# Changing a minibinder for an HD domain-containing protein

The target is an HD domain-containing protein from a marine sediment metagenome.

Target sequence: MTKRDFIRMAKWISENTSADEEWAHIRASHIKFVCHIAEEAEKLQGNRKVFEKELFLRAIVHYDKERKTEK

Starting binder: DDLAELERLKREAAEVMQDLQEASDRLAAEFIEALREHAAQGGDEDETDALVAAAFDEFFEIMGRLYRRLRRLLRQIRRIRRRRRRRRRRRRRQ

Co-folded model of the target and the binder:
């Protein structure tokens, strides 16, 4: 599992959901999907650790802010 | 009746939001099983990386279709709300 894949997913989640109360549950489900896949892939890849949940969440917030500042 | 149509569209939008969550859960389970089967067959790290990339691509495709449906429903809801506001303004002027 690569860092590029996490960045693609963080951007996609930011573009398609928001942190608003109505969307928070859906965003959480997509984050859960990524975490489940990353956890399993890293078990299978031994000592390779690429995914950090905190960094992934920060990436989502980064893309949220980037869209606001480009207006 | 605009109110009845609005309530129906909101219910349909909630159903699509539920479908997004259920599809996400289903896809995670399917991809985890695929990853485990690949590892049991002796797959290496590059093959695991390829499976994850494919899983994300499929996730984007499936969820994209559901989000397009949701956006269509939200546009319809906004159209009805605008129509109701215009009707309220006309009644208040009489």
């Amino acid at each position: 599992m690569t860092k590029r894949d996490f960045i693609r997913m963080a951007k996609w989640i930011s573009e398609n959901t928001s942190a608003d109360e109505e969307w928070a549950h859906i965003r959480a489900s997509h984050i859960k999907f990524v975490c489940h896949i990353a956890e399993e892939a890293e078990k299978l890849q031994g000592n390779r650790k690429v995914f950090e949940k905190e960094l992934f969440l920060r990436a989502i917030v980064h893309y949220d802010k980037e869209r606001k500042t480009e207006k | 009746d605009d109110l009845a149509e609005l309530e129906r569209l909101k219910r349909e939008a909630a159903e699509v939001m539920q479908d997004l969550q259920e599809a996400s859960d289903r896809l995670a389970a399917e991809f985890i099983e695929a990853l485990r089967e690949h590892a049991a067959q002796g797959g290496d790290e590059d093959e695991t990386d390829a499976l994850v990339a494919a899983a994300f691509d499929e996730f984007f495709e499936i969820m994209g279709r559901l989000y397009r449906r949701l956006r269509r429903l939200l546009r319809q809801i906004r159209r009805i709300r605008r129509r109701r506001r215009r009707r309220r303004r006309r009644r208040r002027r009489q």

All structures and effects on binding described here are computed, not measured in a laboratory.

## Gln21Arg + Leu35Phe + Met63Ser

Binder Gln21 touches target His25 and Ser29, Leu35 meets target Glu40, and Met63 lies against target Trp12. What happens when all three change?

Compared with the parent sequence (the best design so far, here the starting binder), the variant is predicted to be neutral and is not kept. Phe35 reaches target Ile37 and Ala41, but Arg21 lacks glutamine's hydrogen bond to His25, and binder Arg36 loses its salt bridge to Glu40. Gains and losses may cancel.

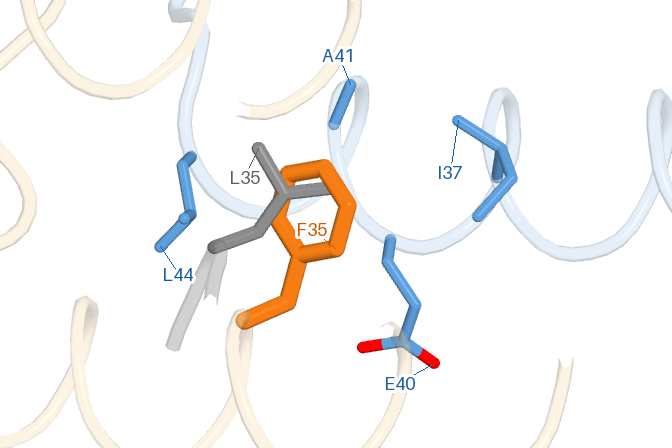
Leu35Phe, with the old side chain gray, the new one orange, and target Ile37, Glu40, Ala41 and Leu44 blue. Only one of the repeated predictions is pictured each time, with dashes for its possible hydrogen bonds; the text goes by what most predictions agree on, which may be fewer bonds.

## Tyr67His

Binder Tyr67 sits among target Trp12, Asn16 and Trp23 and hydrogen-bonds to His30. How does a smaller ring fare?

The calculation favors it, and His67 enters the parent sequence. Histidine keeps those partners and adds a hydrogen bond to the backbone of Asn16. Its two ring nitrogens probably suit a site that mixes aromatic and polar groups.

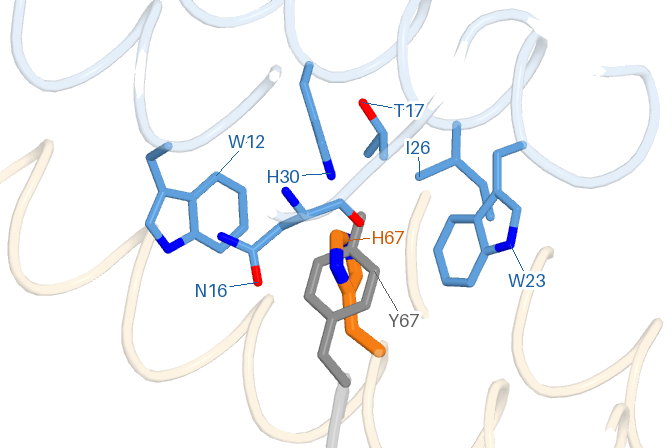
Tyr67His beside target Trp12, Asn16, Trp23 and His30.

## Glu45Asp

Glu45, in the binder's second helix, now only grazes target Gln45. Does shortening it by one carbon matter?

The predicted effect is positive, and the change is kept. Asp45 rests against Gln45 and makes a backbone hydrogen bond with it, restoring contacts seen in the starting design. A shorter side chain may let this end of the helix settle more easily.

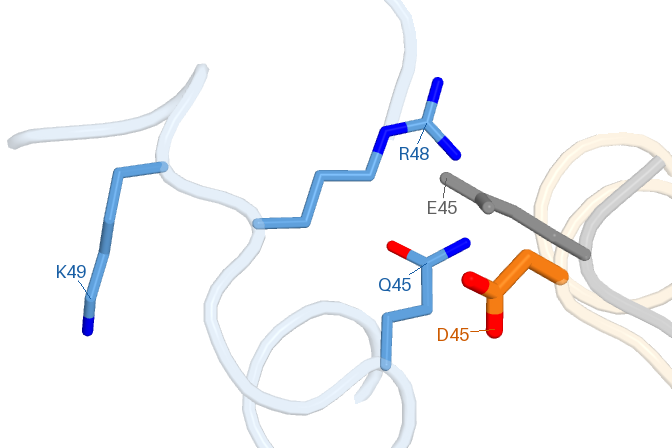
Glu45Asp near target Gln45, Arg48 and Lys49.

## Met63Val

Binder Met63 spans target Trp12 and His30. What does valine do here?

It is predicted to be harmful, so methionine stays. Val63 touches Trp12 but no longer reaches His30. Lost reach may contribute, as may valine's poor fit to helices. Size alone is an uncertain explanation, since the smaller serine appeared in a neutral variant, albeit with other changes.

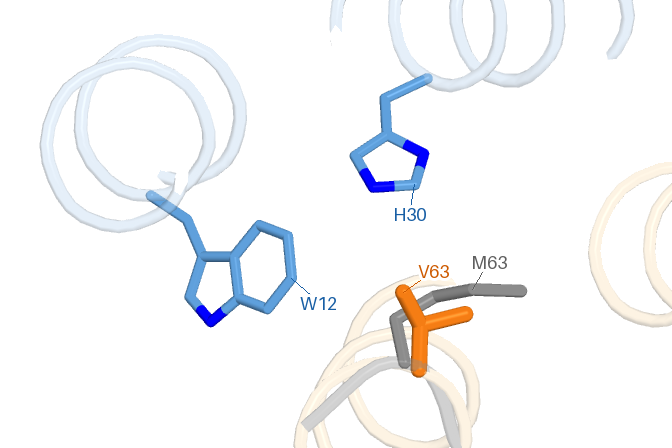
Met63Val beside target Trp12 and His30.

## Thr48Ile + Arg65Pro + Leu74Phe

In the binder's second helix, Thr48 touches target Ala41 and Gln45, Arg65 has no lasting partner, and Leu74 meets target Trp23. What is the combined effect?

The variant is predicted to be beneficial, and all three changes are carried forward. Ile48 adds target Leu44, while Phe74 spreads across Glu22, Trp23 and Ile26. Broader nonpolar contact is a plausible cause, though no single change can be credited. Pro65 makes no steady contact, and proline usually strains a helix, so it may simply be tolerated.

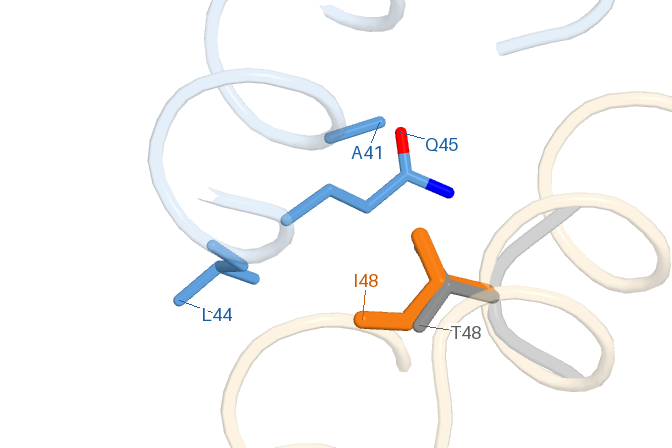
Thr48Ile with target Ala41, Leu44 and Gln45.

## Ile48Val + Phe56Asp + Arg71Glu

Binder Ile48 covers target Ala41, Leu44 and Gln45, and Arg71 leans on target Trp23. Binder Phe56 nestles among target Met1, Asp5, Met9, Phe33, Val34 and Ile37. How does replacing all three turn out?

The calculation disfavors the variant, and the parent sequence stands. Val48 loses Leu44, and Glu71 hardly reaches Trp23. Asp56 retains only Met9 and brings a negative charge close to Asp5. Emptying that largely hydrophobic pocket looks costly, but this variant cannot separate the causes.

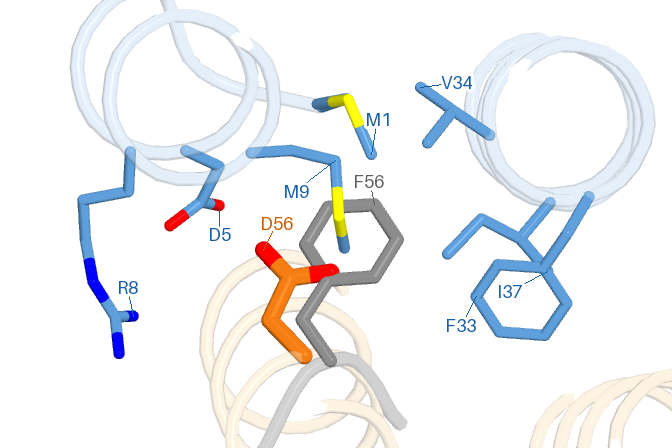
Phe56Asp among target Met1, Asp5, Met9, Phe33, Val34 and Ile37.

## Met17Val

Met17, in the binder's first helix, touches target Ile26. What follows from a shorter, branched side chain?

The change is predicted to be harmless but brings no gain, so it is dropped. Val17 still meets Ile26, suggesting that this contact does not need methionine's length.

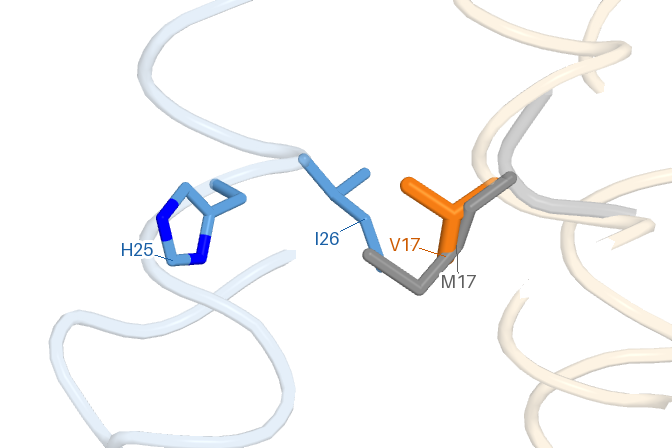
Met17Val near target His25 and Ile26.

## Leu27Met

Binder Leu27 rests against target Phe33. Does a more flexible side chain make a difference?

The predicted effect is neutral, and leucine remains. Met27 makes the same contact, so either nonpolar residue seems able to cover this side of the ring.

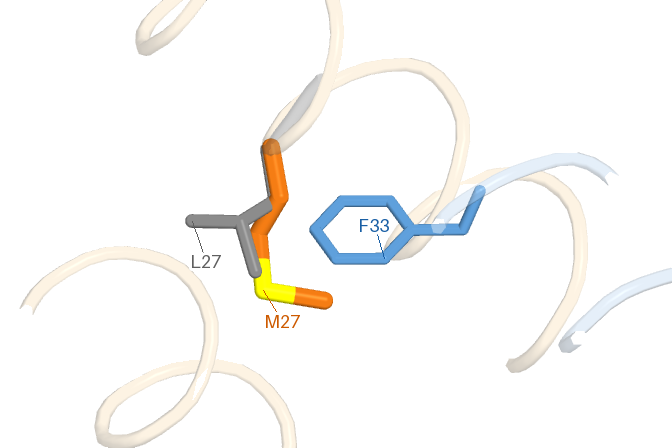
Leu27Met beside target Phe33.

## Leu20Glu

Binder Leu20 contacts target His30. What happens when it becomes an acid?

The calculation has no clear preference, and the parent sequence is retained. Glu20 touches target Ile26 and His30 and hydrogen-bonds to Ser29 and His30. The new bonds may just repay the cost of drawing a charged group out of water.

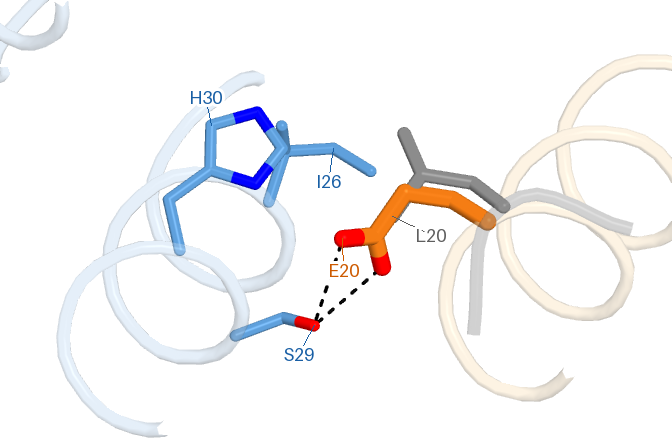
Leu20Glu with target Ile26, Ser29 and His30.

## Ala39Val

Binder Ala39 faces target Leu44. How does extra bulk affect this contact?

Valine is predicted to be neutral and is not adopted. It still touches Leu44, and binder Leu35 now does too, but binder Arg36 loses its salt bridge to target Glu40. The interface appears to trade one set of contacts for another.

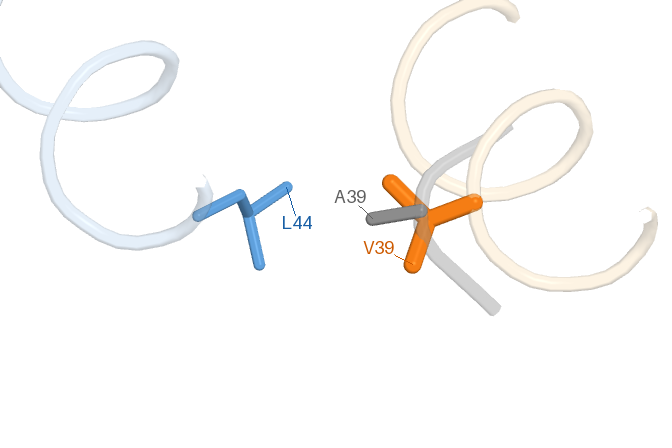
Ala39Val beside target Leu44.

## Ile48His

Binder Ile48 lies against target Ala41, Leu44 and Gln45. What does a polar ring do in its place?

It is predicted to be deleterious, so isoleucine stays. His48 hydrogen-bonds to target Gln45 and the backbone of Met1, yet gives up Leu44. Threonine and valine also missed Leu44, which suggests that nonpolar contact with it is worth more here than added hydrogen bonds.

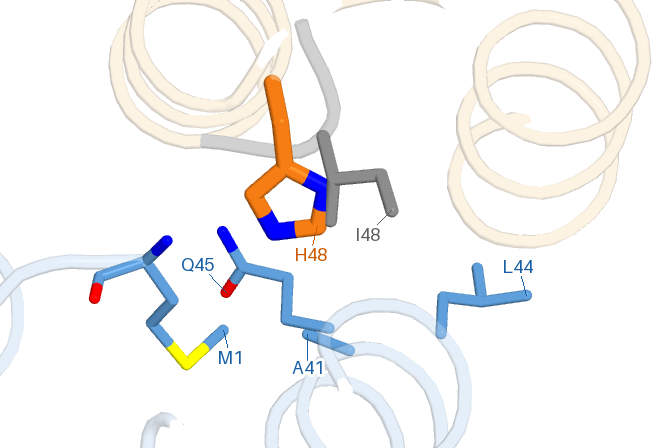
Ile48His among target Met1, Ala41, Leu44 and Gln45.

## Arg78Asn

Binder Arg78 forms a salt bridge with target Glu22. What is the effect of removing its charge?

The change is predicted to be harmless, though with no advantage it is set aside. Asn78 has almost no contact with Glu22. The bridge lies at the edge of the interface, where competition from water probably limits its value.

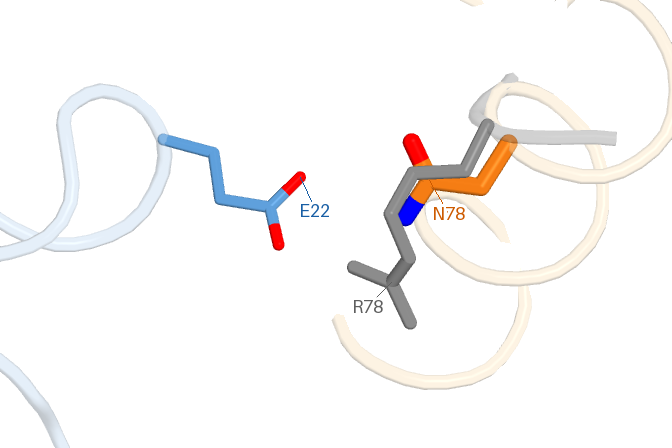
Arg78Asn near target Glu22.

## Phe56Glu

Binder Phe56 fills the pocket lined by target Met1, Asp5, Met9, Phe33, Val34 and Ile37. How does glutamate fare as the only change?

The predicted effect is negative, and phenylalanine is retained. Glu56 gains a salt bridge to target Arg8, but sits near the like-charged Asp5 and loses Met1, Phe33, Val34 and Ile37. An ion pair apparently cannot replace the ring's hydrophobic contacts.

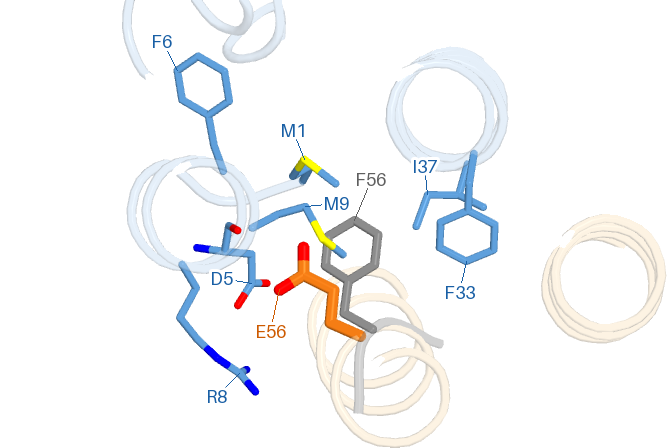
Phe56Glu with target Met1, Asp5, Arg8, Met9, Phe33 and Ile37.

## Ala53Lys

Binder Ala53 makes a backbone hydrogen bond with target Arg8. What does a positive side chain do here?

Lysine is predicted to be neutral, and alanine stays. The hydrogen bond gives way to a close approach of like charges, so the contacts do not explain the tolerance. Perhaps the flexible lysine can turn toward water.

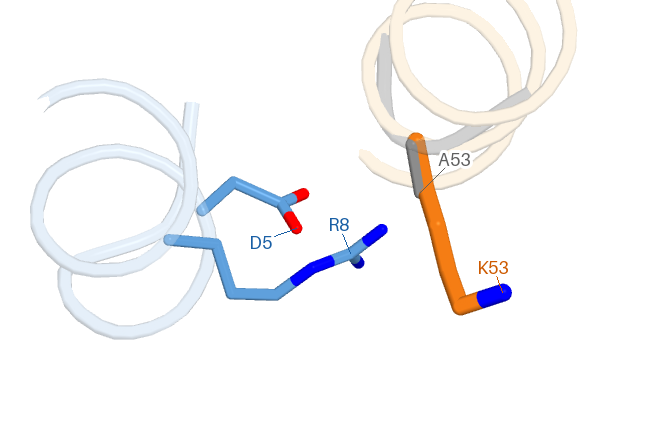
Ala53Lys near target Asp5 and Arg8.

## Phe56Leu

Binder Phe56 reaches from target Met1, Asp5 and Met9 across to Phe33, Val34 and Ile37. How does a smaller nonpolar residue compare?

Leucine is disfavored by the calculation and is discarded. It touches only Asp5 and Met9, and binder Asp49 loses its hold on target Met1, as it does with Glu56. Since leucine is uncharged, the shared problem with these replacements is probably a failure to fill the pocket.

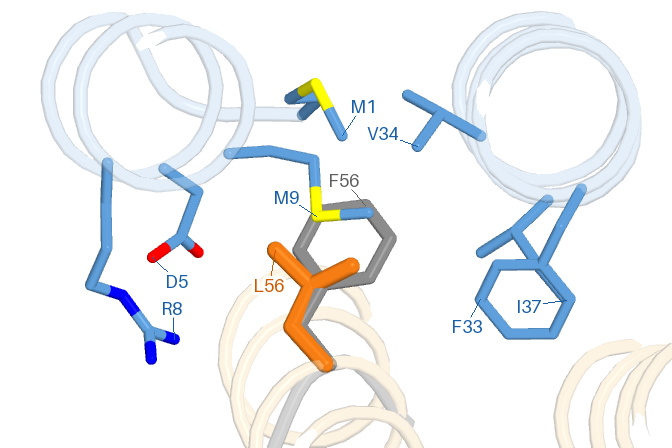
Phe56Leu among target Met1, Asp5, Met9, Phe33, Val34 and Ile37.

## Leu20Gln + Arg36His + Ala53Tyr

Binder Leu20 touches target His30, Arg36 pairs with target Glu40, and the backbone of Ala53 bonds to target Arg8. What do these changes do together?

They are predicted to be harmful, and none is kept. Each new residue makes a hydrogen bond to the target: Gln20 to Ser29, His36 to Glu40 and Tyr53 to Asp5. However, the Glu40 salt bridge disappears, and binder Asp49 loses contacts with target Met1 and Thr2. Bulky Tyr53 may crowd that corner, since neutral variants also lost the salt bridge, but the cause is not isolated.

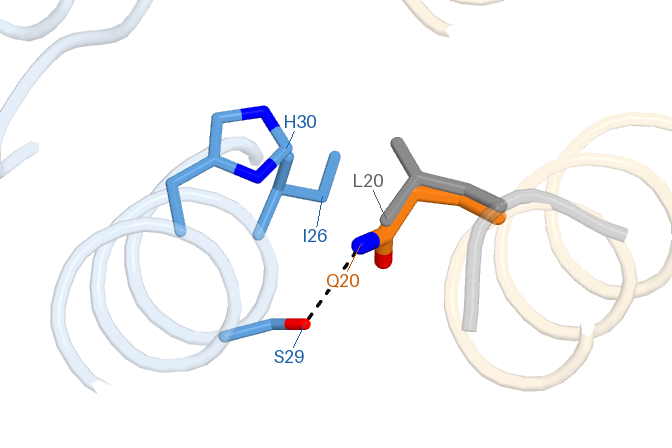
Leu20Gln with target Ile26, Ser29 and His30.

## Asp45Ser

Binder Asp45 touches target Gln45 and shares a backbone hydrogen bond with it. Does its charge matter?

The predicted effect of serine is neutral, so aspartate remains. Ser45 keeps the backbone bond and adds hydrogen bonds to target Gln45 and Arg48. Given the earlier result with glutamate, being short and polar seems to matter more than being charged.

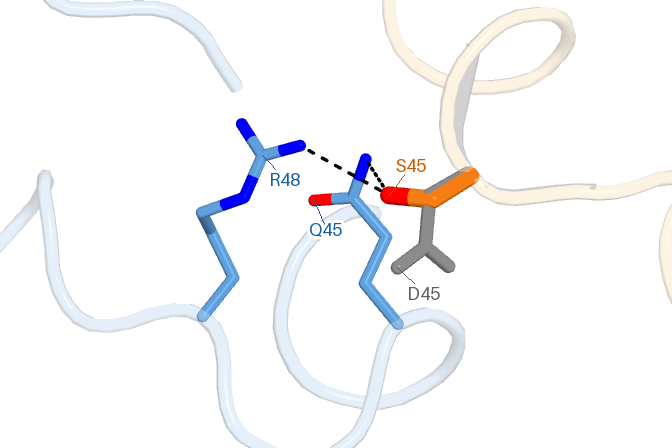
Asp45Ser beside target Gln45 and Arg48.

## Ala28Val + Phe59Leu + Phe74Pro

Binder Ala28 touches target Phe33, Phe59 sits among target Met9, Trp12, His30 and Phe33, and Phe74 covers target Glu22, Trp23 and Ile26. How does this combination fare?

It is predicted to be strongly deleterious, and the parent sequence stands. Val28 adds target His36, but Leu59 loses Met9 and His30, and Pro74 keeps only Trp23. Removing two aromatic rings while adding another proline to the helix probably harms both fit and shape, though each change's share is unknown.

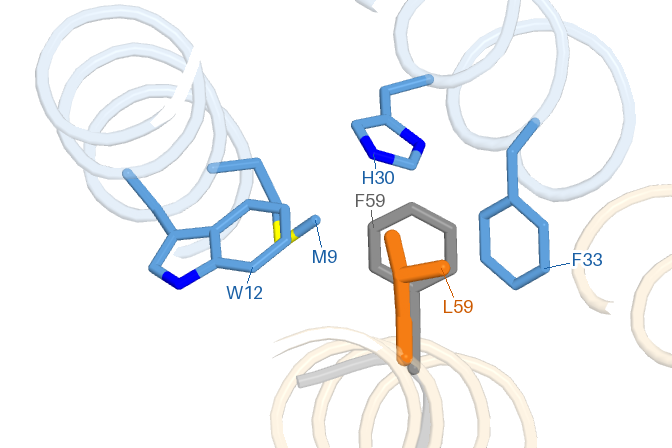
Phe59Leu among target Met9, Trp12, His30 and Phe33.

## The resulting design

The best design carries Glu45Asp + Thr48Ile + Arg65Pro + Tyr67His + Leu74Phe. The calculation strongly favors it over the starting binder and models its interface with confidence.

Final sequence: DDLAELERLKREAAEVMQDLQEASDRLAAEFIEALREHAAQGGDDDEIDALVAAAFDEFFEIMGPLHRRLRRLFRQIRRIRRRRRRRRRRRRRQ

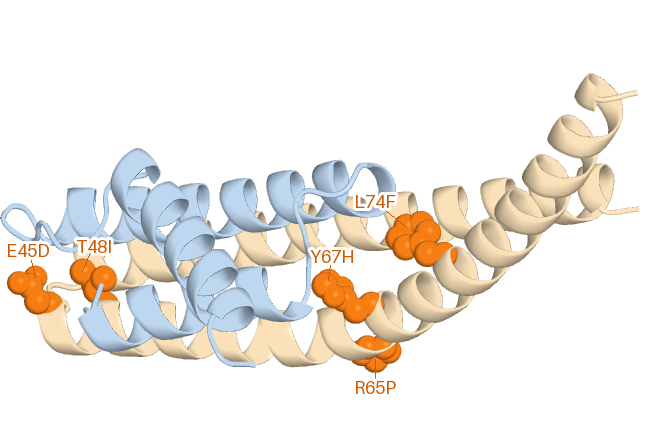
The final complex, with the target pale blue, the binder pale orange and the side chains that differ from the start as orange spheres.

## What the target asks of a binder

The predictions favor a binder whose second helix lays large nonpolar side chains along the target. The clearest case is Phe56, in the pocket formed by target Met1, Met9, Phe33, Val34 and Ile37. Binder Phe59, Phe60 and Met63 continue the surface around target Met9 and Trp12, Ile48 reaches target Leu44, and Phe74 covers target Trp23 and Ile26. Support for the phenylalanines at 59 and 74 comes from combined changes, and Phe60 is never varied.

Among polar residues, the calculation prefers histidine to tyrosine at binder position 67, where it bonds to target Asn16 and His30. At position 45 it favors a short side chain, aspartate or serine, beside target Gln45. Binder positions 17, 20, 27, 39, 53 and 78 each accept a substitution with little predicted effect.

The predictions argue against smaller or acidic residues at binder position 56, valine at 63, histidine at 48, and replacing the rings at 59 and 74 together with leucine and proline. At positions 48 and 56, new hydrogen bonds or salt bridges are not predicted to make up for lost hydrophobic contact.